Researcher: The target is a DUF86 domain-containing protein from Actinomycetota: MDRKIAKELLHIQGWLERADEIARDGQDTYNRDGLRQEAGDSVMMKIGEAANRFSRLGFVAPERVDWADAVANRNWLIHQYDEIDRELTWTTLVRDLPEWRDALSITFADATAELDET

The starting nanobody is: DVQLVESGGGLVQPGGSLRLSCAASGFTIRDYKMGWFRQAPGKEREFIGTIYGSDGGTLYAVSEKGRFTISRDNSKNTLYLQMNSLRPEDTAVYYCARLPLFGSHSPSGYWGQGTLVTVSS

A model of the two together, with the target as the first chain:
Amino acid sequence: MDRKIAKELLHIQGWLERADEIARDGQDTYNRDGLRQEAGDSVMMKIGEAANRFSRLGFVAPERVDWADAVANRNWLIHQYDEIDRELTWTTLVRDLPEWRDALSITFADATAELDET
Amino acid sequence: DVQLVESGGGLVQPGGSLRLSCAASGFTIRDYKMGWFRQAPGKEREFIGTIYGSDGGTLYAVSEKGRFTISRDNSKNTLYLQMNSLRPEDTAVYYCARLPLFGSHSPSGYWGQGTLVTVSS
């Protein structure tokens, strides 16, 4: 595994952990708190930017993961800035991102091992 | 090959109920995130709800307010949408879809041809 890719994967892992923190207090809190909503949007956009870099570098995603899906989510957030569907962003934070994190768990372990051996 | 075929649409009176089916072939629905959407004439596609492959858990658009229920029968490889207390504004073509793991708004997956539901007196 390329060390640049490994570092970027650990950034994604950290952003996925941040998404969990943003959603921790439930949907009602998320729906009333514009700062949480914007933080969640920022996390999802950063993940999409990293996924776009992986796609350009030809880094193959593990089974169940497609980098293009994260890129498309980022693009949607940018183009929907005044009409963002908060039901979809909530669902992404509490269901999609945890399943995505699980699908990347071996990939994150490989990234940690790569960086630890130097 | 992946195929999704919706059925069960038709004409129903306001206040009525209808159950839509989505028969899947070419993949096992238990392994995937599945969803229901609808599109009224001249409007954008609207999210109804999602069922997750990992645990069968469901999430719904808040606008549905408990009127719609998503379920599946893994032994028949079939997804269902139970619709109750139907209103004229529920008139639309209803689609099932196999969704990507990340985000429901830009599916890169597979869609059925849809089934028309008309709610009218």

Modeller: Every structure and outcome here is a computational prediction, not a measurement.

Researcher: Numbering each chain sequentially, the first swap is binder aspartate 55 to asparagine, in CDR2. The aspartate forms a salt bridge with target Arg95. What happens?

Modeller: The mutant underperforms in silico, and the model cannot place it reliably. Asparagine has a similar shape but no charge, so the attraction to Arg95 probably matters.

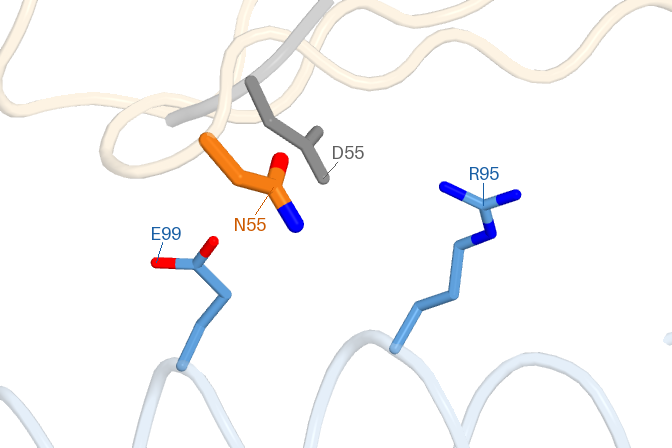
Aspartate 55 to asparagine, with the old side chain gray, the new one orange, and target Arg95 and Glu99 blue. In every panel, a dashed line is a polar contact in that particular model; the text follows the consensus of the predictions, so the two can differ.

Researcher: Back on the starting design, what about leucine 101 to isoleucine, phenylalanine 102 to serine and serine 108 to glycine, all in CDR3?

Modeller: Leu101 rests against target Arg64, Glu99 and Trp100, Phe102 sits in a target pocket that includes Ile47, Ala70, Leu97 and Trp100, and Ser108 grazes target Asp69. This mutant is less likely to bind, by the model, and has no dependable pose. Emptying the pocket is a plausible cause, though the swaps cannot be separated.

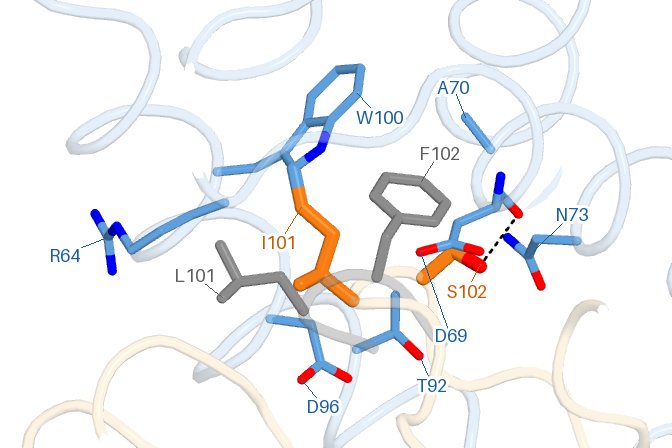
Phenylalanine 102 to serine and leucine 101 to isoleucine, near target Arg64, Asp69 and Trp100.

Researcher: In CDR2, Ser54 hydrogen-bonds to target Glu99. How does serine 54 to lysine fare?

Modeller: Predicted binding stays about level, so the starting design remains the incumbent. Lysine finds no lasting partner, which suggests that hydrogen bond is dispensable.

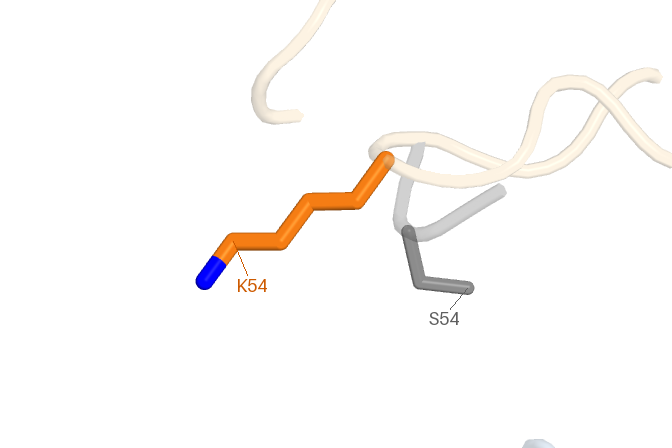
Serine 54 to lysine, with the old binder overlaid on the new pose.

Researcher: And phenylalanine 102 to tryptophan, in the pocket by target Leu97 and Trp100?

Modeller: That is predicted to stabilize the complex, and the mutant becomes the incumbent. The larger ring also reaches target Met44 and Thr92, probably filling the pocket more fully. In the binder's framework, Phe37 now meets target Leu88 and Phe47 meets target Glu87 and Thr91, although binder Ser54 and Gly103 lose hydrogen bonds.

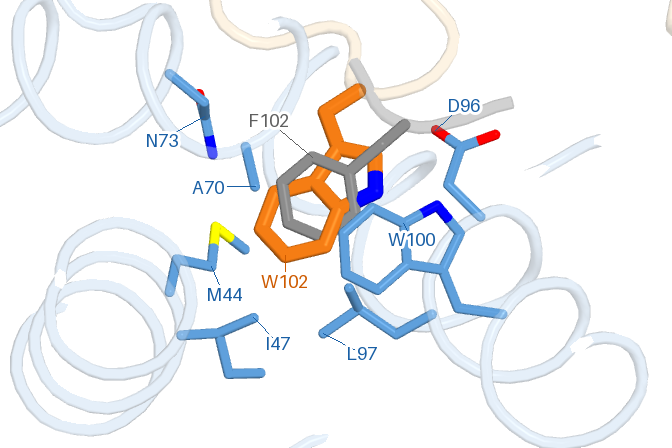
Phenylalanine 102 to tryptophan, among target Met44, Ile47, Leu97 and Trp100.

Researcher: Binder Leu101 now has a backbone hydrogen bond to target Asp69. What does leucine 101 to serine do?

Modeller: The modelled interface deteriorates, and leucine stays. Serine keeps the backbone bond and adds another hydrogen bond to Asp69, so the contacts do not explain the decline.

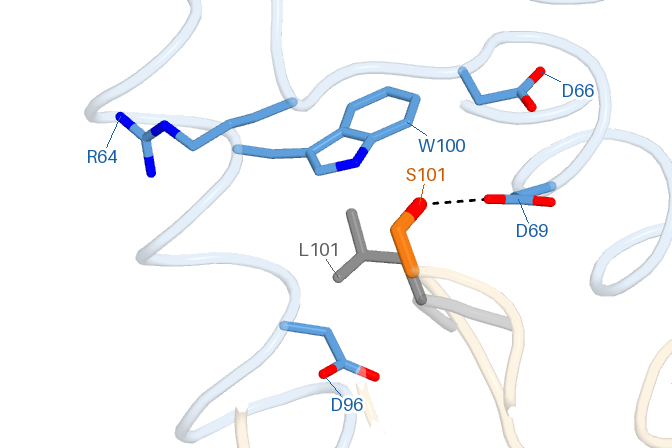
Leucine 101 to serine, near target Arg64, Asp66 and Asp69.

Researcher: In CDR3, Ser104 only brushes target Asn73, Leu88, Thr89 and Thr92. What about serine 104 to threonine?

Modeller: It roughly ties with the incumbent in silico and is not kept. Threonine leans on target Leu88, apparently to little benefit.

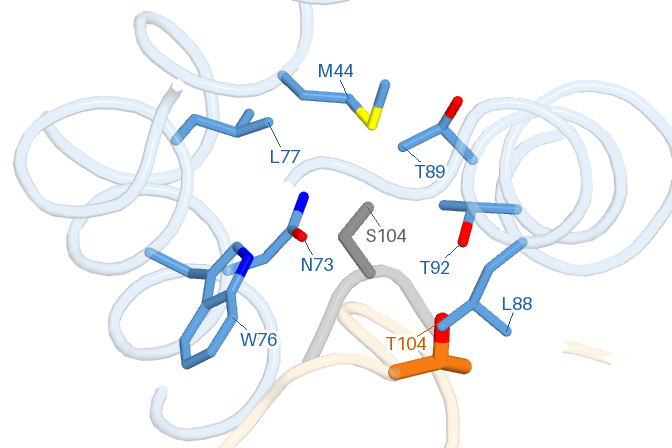
Serine 104 to threonine, beside target Asn73, Leu88, Thr89 and Thr92.

Researcher: And serine 104 to alanine, at that same lightly touching position?

Modeller: The modelled interface improves greatly, and Ala104 is carried forward. It nestles against target Leu77, while its backbone hydrogen-bonds to target Asn73 and the backbone of target Asp85. Serine and threonine both carry a hydroxyl that is costly to bury, so a small nonpolar residue may let the loop seat better.

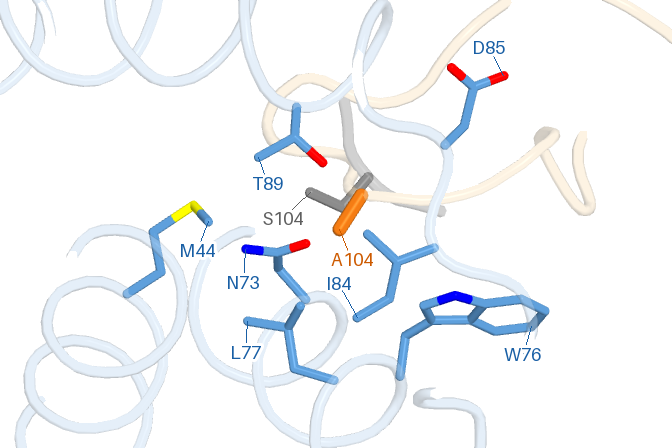
Serine 104 to alanine, beside target Asn73, Leu77 and Asp85.

Researcher: Next come aspartate 55 to lysine and glycine 57 to glutamine in CDR2, with tryptophan 102 to isoleucine.

Modeller: Asp55 pairs with target Arg95, Gly57 skims that arginine, and Trp102 fills the pocket. The mutant is far less likely to bind, by the model, which finds no convincing placement. Charge repulsion at Arg95 and an underfilled pocket could both contribute, but no swap is isolated.

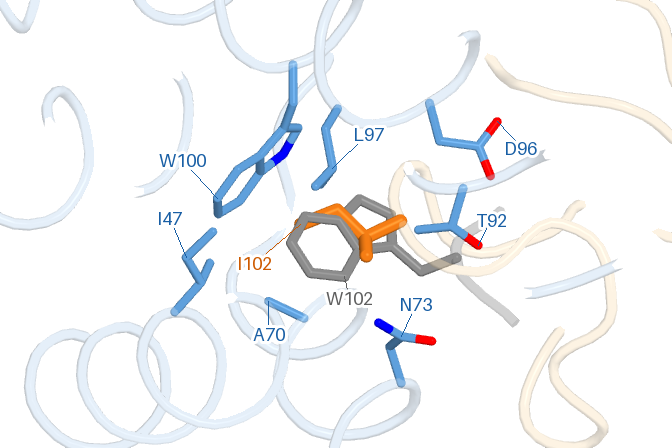
Tryptophan 102 to isoleucine, among target Ile47, Ala70, Leu97 and Trp100.

Researcher: What about tryptophan 102 to phenylalanine alone? Besides filling the pocket, Trp102 bonds through its backbone to target Asp96.

Modeller: This is predicted to destabilize the complex severely, so the incumbent holds. Phenylalanine stays in the pocket but loses target Met44, Asp69 and the Asp96 bond. The pose shifts, and binder Phe47 leaves target Glu87 and Thr91. In this background, the larger ring seems to help hold the nanobody's orientation.

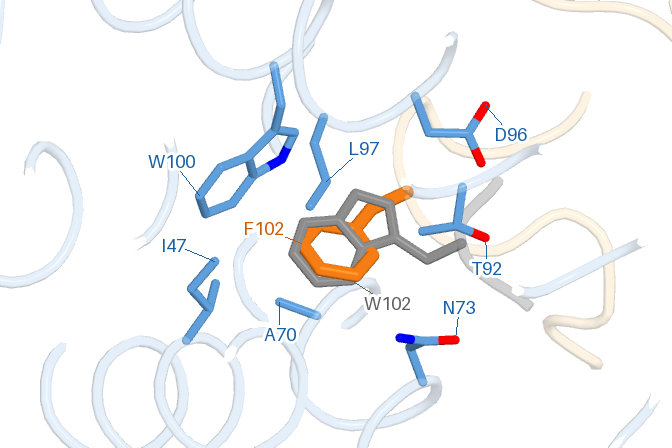
Tryptophan 102 to phenylalanine, among target Ile47, Asp96, Leu97 and Trp100.

Researcher: Now take tyrosine 52 to phenylalanine and leucine 59 to valine in CDR2, with glycine 103 to asparagine in CDR3.

Modeller: Tyr52 lies against target Arg95 and hydrogen-bonds to target Asp96, Leu59 covers target Thr91 and Val94, and the Gly103 backbone bonds to target Thr92. The mutant underperforms badly in silico. The pose moves, both hydrogen bonds disappear, and Val59 has no steady partner. The missing hydroxyl, shorter side chain and crowding at 103 may share the blame.

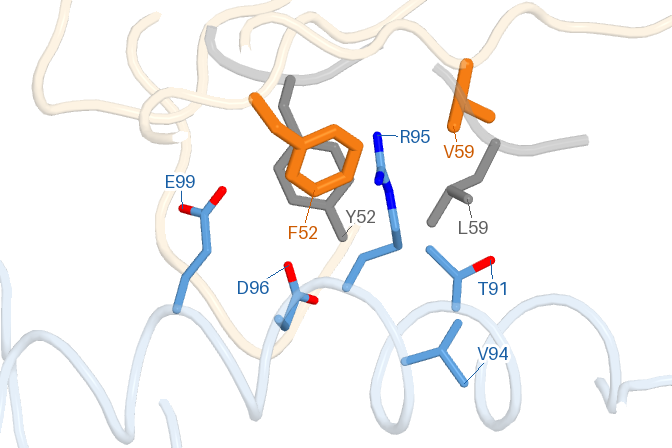
Tyrosine 52 to phenylalanine and leucine 59 to valine, facing target Thr91, Val94, Arg95 and Asp96.

Researcher: What of leucine 101 to lysine, tryptophan 102 to phenylalanine and serine 106 to alanine, all in CDR3?

Modeller: Leu101 now only grazes target Asp69 and Asp96, Trp102 occupies the pocket, and Ser106 brushes target Leu88. The mutant outperforms the incumbent in silico, and all three swaps are kept. Lys101 and Ala106 make only faint contact, but new hydrogen bonds join binder Phe47, Lys65 and Gly103 to target Asp85, Gln27 and Asp96, respectively. Phenylalanine alone does poorly, so one or both companions apparently compensate, perhaps through lysine's attraction to the nearby aspartates.

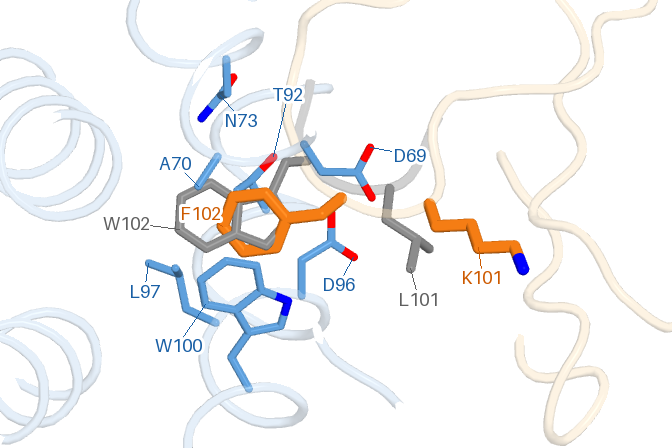
Tryptophan 102 to phenylalanine and leucine 101 to lysine, near target Asp69, Asp96 and Trp100.

Researcher: Binder Gly57 just reaches target Arg95. How does glycine 57 to leucine compare?

Modeller: The prediction hardly moves, and glycine stays. Leucine lies against the arginine, but that added contact seems to be worth little.

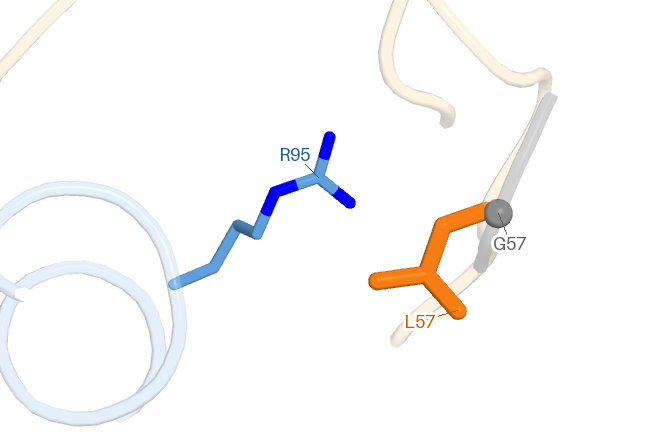
Glycine 57 to leucine, beside target Arg95.

Researcher: And leucine 59 to tryptophan? The leucine currently rests on target Thr91 and Arg95.

Modeller: The modelled interface deteriorates sharply. Tryptophan touches target Gln27, Trp90 and Thr91 and hydrogen-bonds to target Glu87. However, binder Phe47 loses Thr91, and binder Tyr60 and Val62 lose their contacts with Gln27. The bulky ring probably makes its own contacts at the framework's expense.

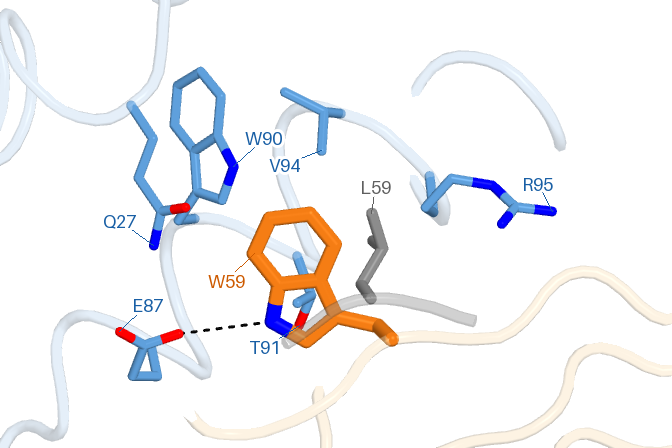
Leucine 59 to tryptophan, near target Gln27, Glu87, Trp90 and Thr91.

Researcher: Next are tyrosine 52 to tryptophan, phenylalanine 102 to asparagine and histidine 105 to leucine.

Modeller: Tyr52 engages target Arg95 and Asp96, Phe102 is in the pocket, and His105 in CDR3 lies on target Ala72, Asn73 and Trp76. By the model, binding becomes much less likely, and no reliable pose emerges. A small polar residue probably suits the pocket poorly, but the other swaps could hurt too.

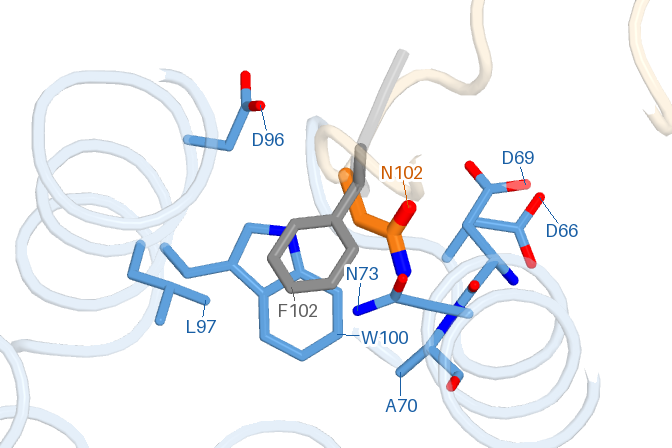
Phenylalanine 102 to asparagine, among target Asp69, Ala70, Leu97 and Trp100.

Researcher: What about just phenylalanine 102 to leucine? The ring touches target Asp69, Ala70, Asp96, Leu97 and Trp100.

Modeller: The two perform about equally in silico, so phenylalanine remains. Leucine keeps target Leu97 and Trp100 and picks up target Asn73 and Thr92. In this background, a sizeable hydrophobic side chain appears sufficient without being aromatic.

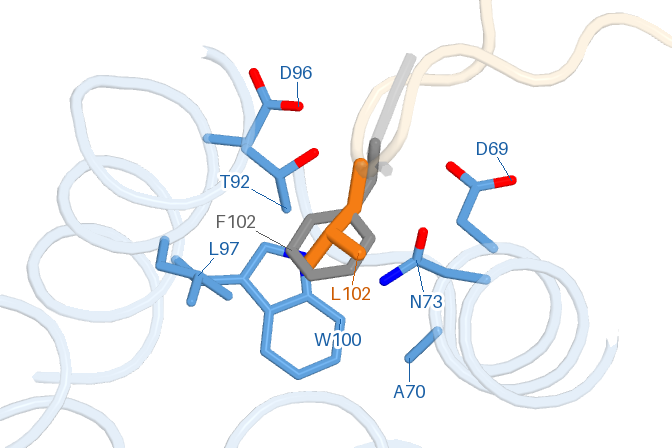
Phenylalanine 102 to leucine, among target Asn73, Thr92, Leu97 and Trp100.

Researcher: Ser108 in CDR3 has no steady contact with the target now. What does serine 108 to leucine do?

Modeller: The swap is predicted to stabilize the complex, giving a new incumbent. Leucine settles on target Trp76, and covering that aromatic surface likely outweighs the lost hydrogen bond between binder Lys65 and target Gln27.

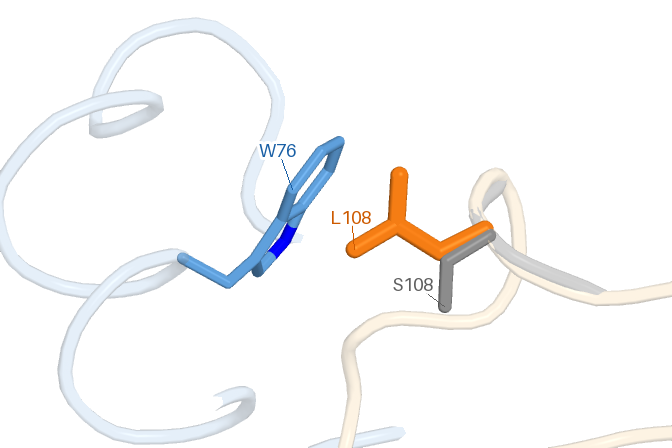
Serine 108 to leucine, beside target Trp76.

Researcher: And lysine 101 to leucine, where the lysine lightly touches target Asp69 and Asp96?

Modeller: That mutant underperforms in silico, so lysine stays. Leucine makes the same faint contacts. This isolates a predicted benefit of lysine, plausibly electrostatic attraction to the two aspartates, which needs no close packing.

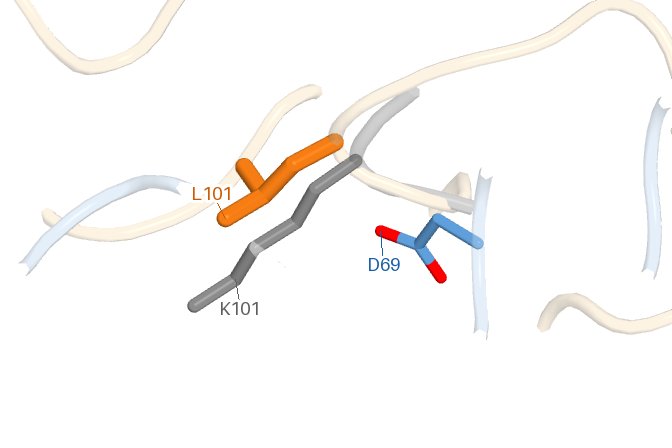
Lysine 101 to leucine, near target Asp69.

Researcher: The backbone of binder Gly103 hydrogen-bonds to target Thr92 and Asp96. What about glycine 103 to tyrosine?

Modeller: It is predicted to destabilize the complex greatly. Tyrosine keeps the Thr92 bond, touches target Leu88 and bonds to target Thr91, but the Asp96 bond goes. Binder Ala104 also loses its packing against target Leu88 and Thr89, suggesting that the large ring forces the loop to rearrange.

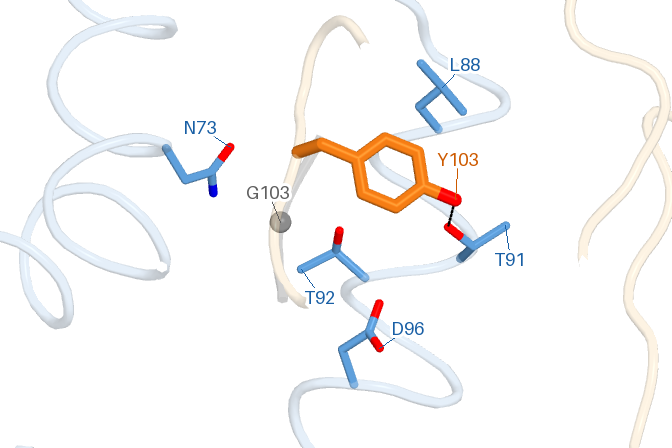
Glycine 103 to tyrosine, near target Leu88, Thr91, Thr92 and Asp96.

Researcher: Which design comes out best overall?

Modeller: The one that differs from the start by Lys101, Ala104, Ala106 and Leu108. It far outperforms the starting design in silico, and its interface is confidently predicted. Its sequence is: DVQLVESGGGLVQPGGSLRLSCAASGFTIRDYKMGWFRQAPGKEREFIGTIYGSDGGTLYAVSEKGRFTISRDNSKNTLYLQMNSLRPEDTAVYYCARLPKFGAHAPLGYWGQGTLVTVSS

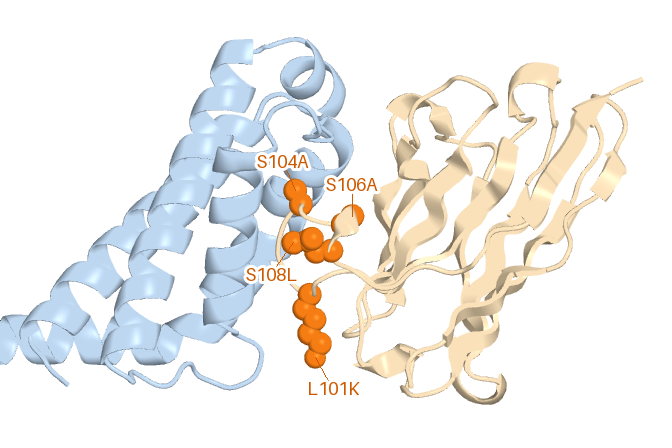
The whole final complex, with the target pale blue, the binder pale orange and side chains that differ from the start as orange spheres.

Researcher: So what does this target want from a binder?

Modeller: The predictions favor a substantial hydrophobic side chain at binder position 102, against target Leu97 and Trp100. The choice depends on its neighbors: tryptophan beats phenylalanine alongside Leu101 and Ser106, while phenylalanine and leucine both serve alongside Lys101 and Ala106. Around that anchor, they favor lysine at 101 near the target's aspartates, glycine at 103 and alanine at 104 for close backbone hydrogen bonding, and leucine at 108 on target Trp76, which binder His105 and Pro107 also cover.

Outside CDR3, they favor a negative charge at binder position 55 facing target Arg95. The best model also keeps binder Lys33 and Tyr52 bonded to target Asp96, though neither is tested alone. A medium-sized hydrophobic residue at 59 appears to leave room for the framework to meet target Gln27, Glu87, Leu88 and Thr91.

The predictions argue against bulky rings at 59 or 103, removing the charge at 55 and, on the evidence of combined swaps only, small polar residues at 102. An added contact is of little use if it displaces those of its neighbors.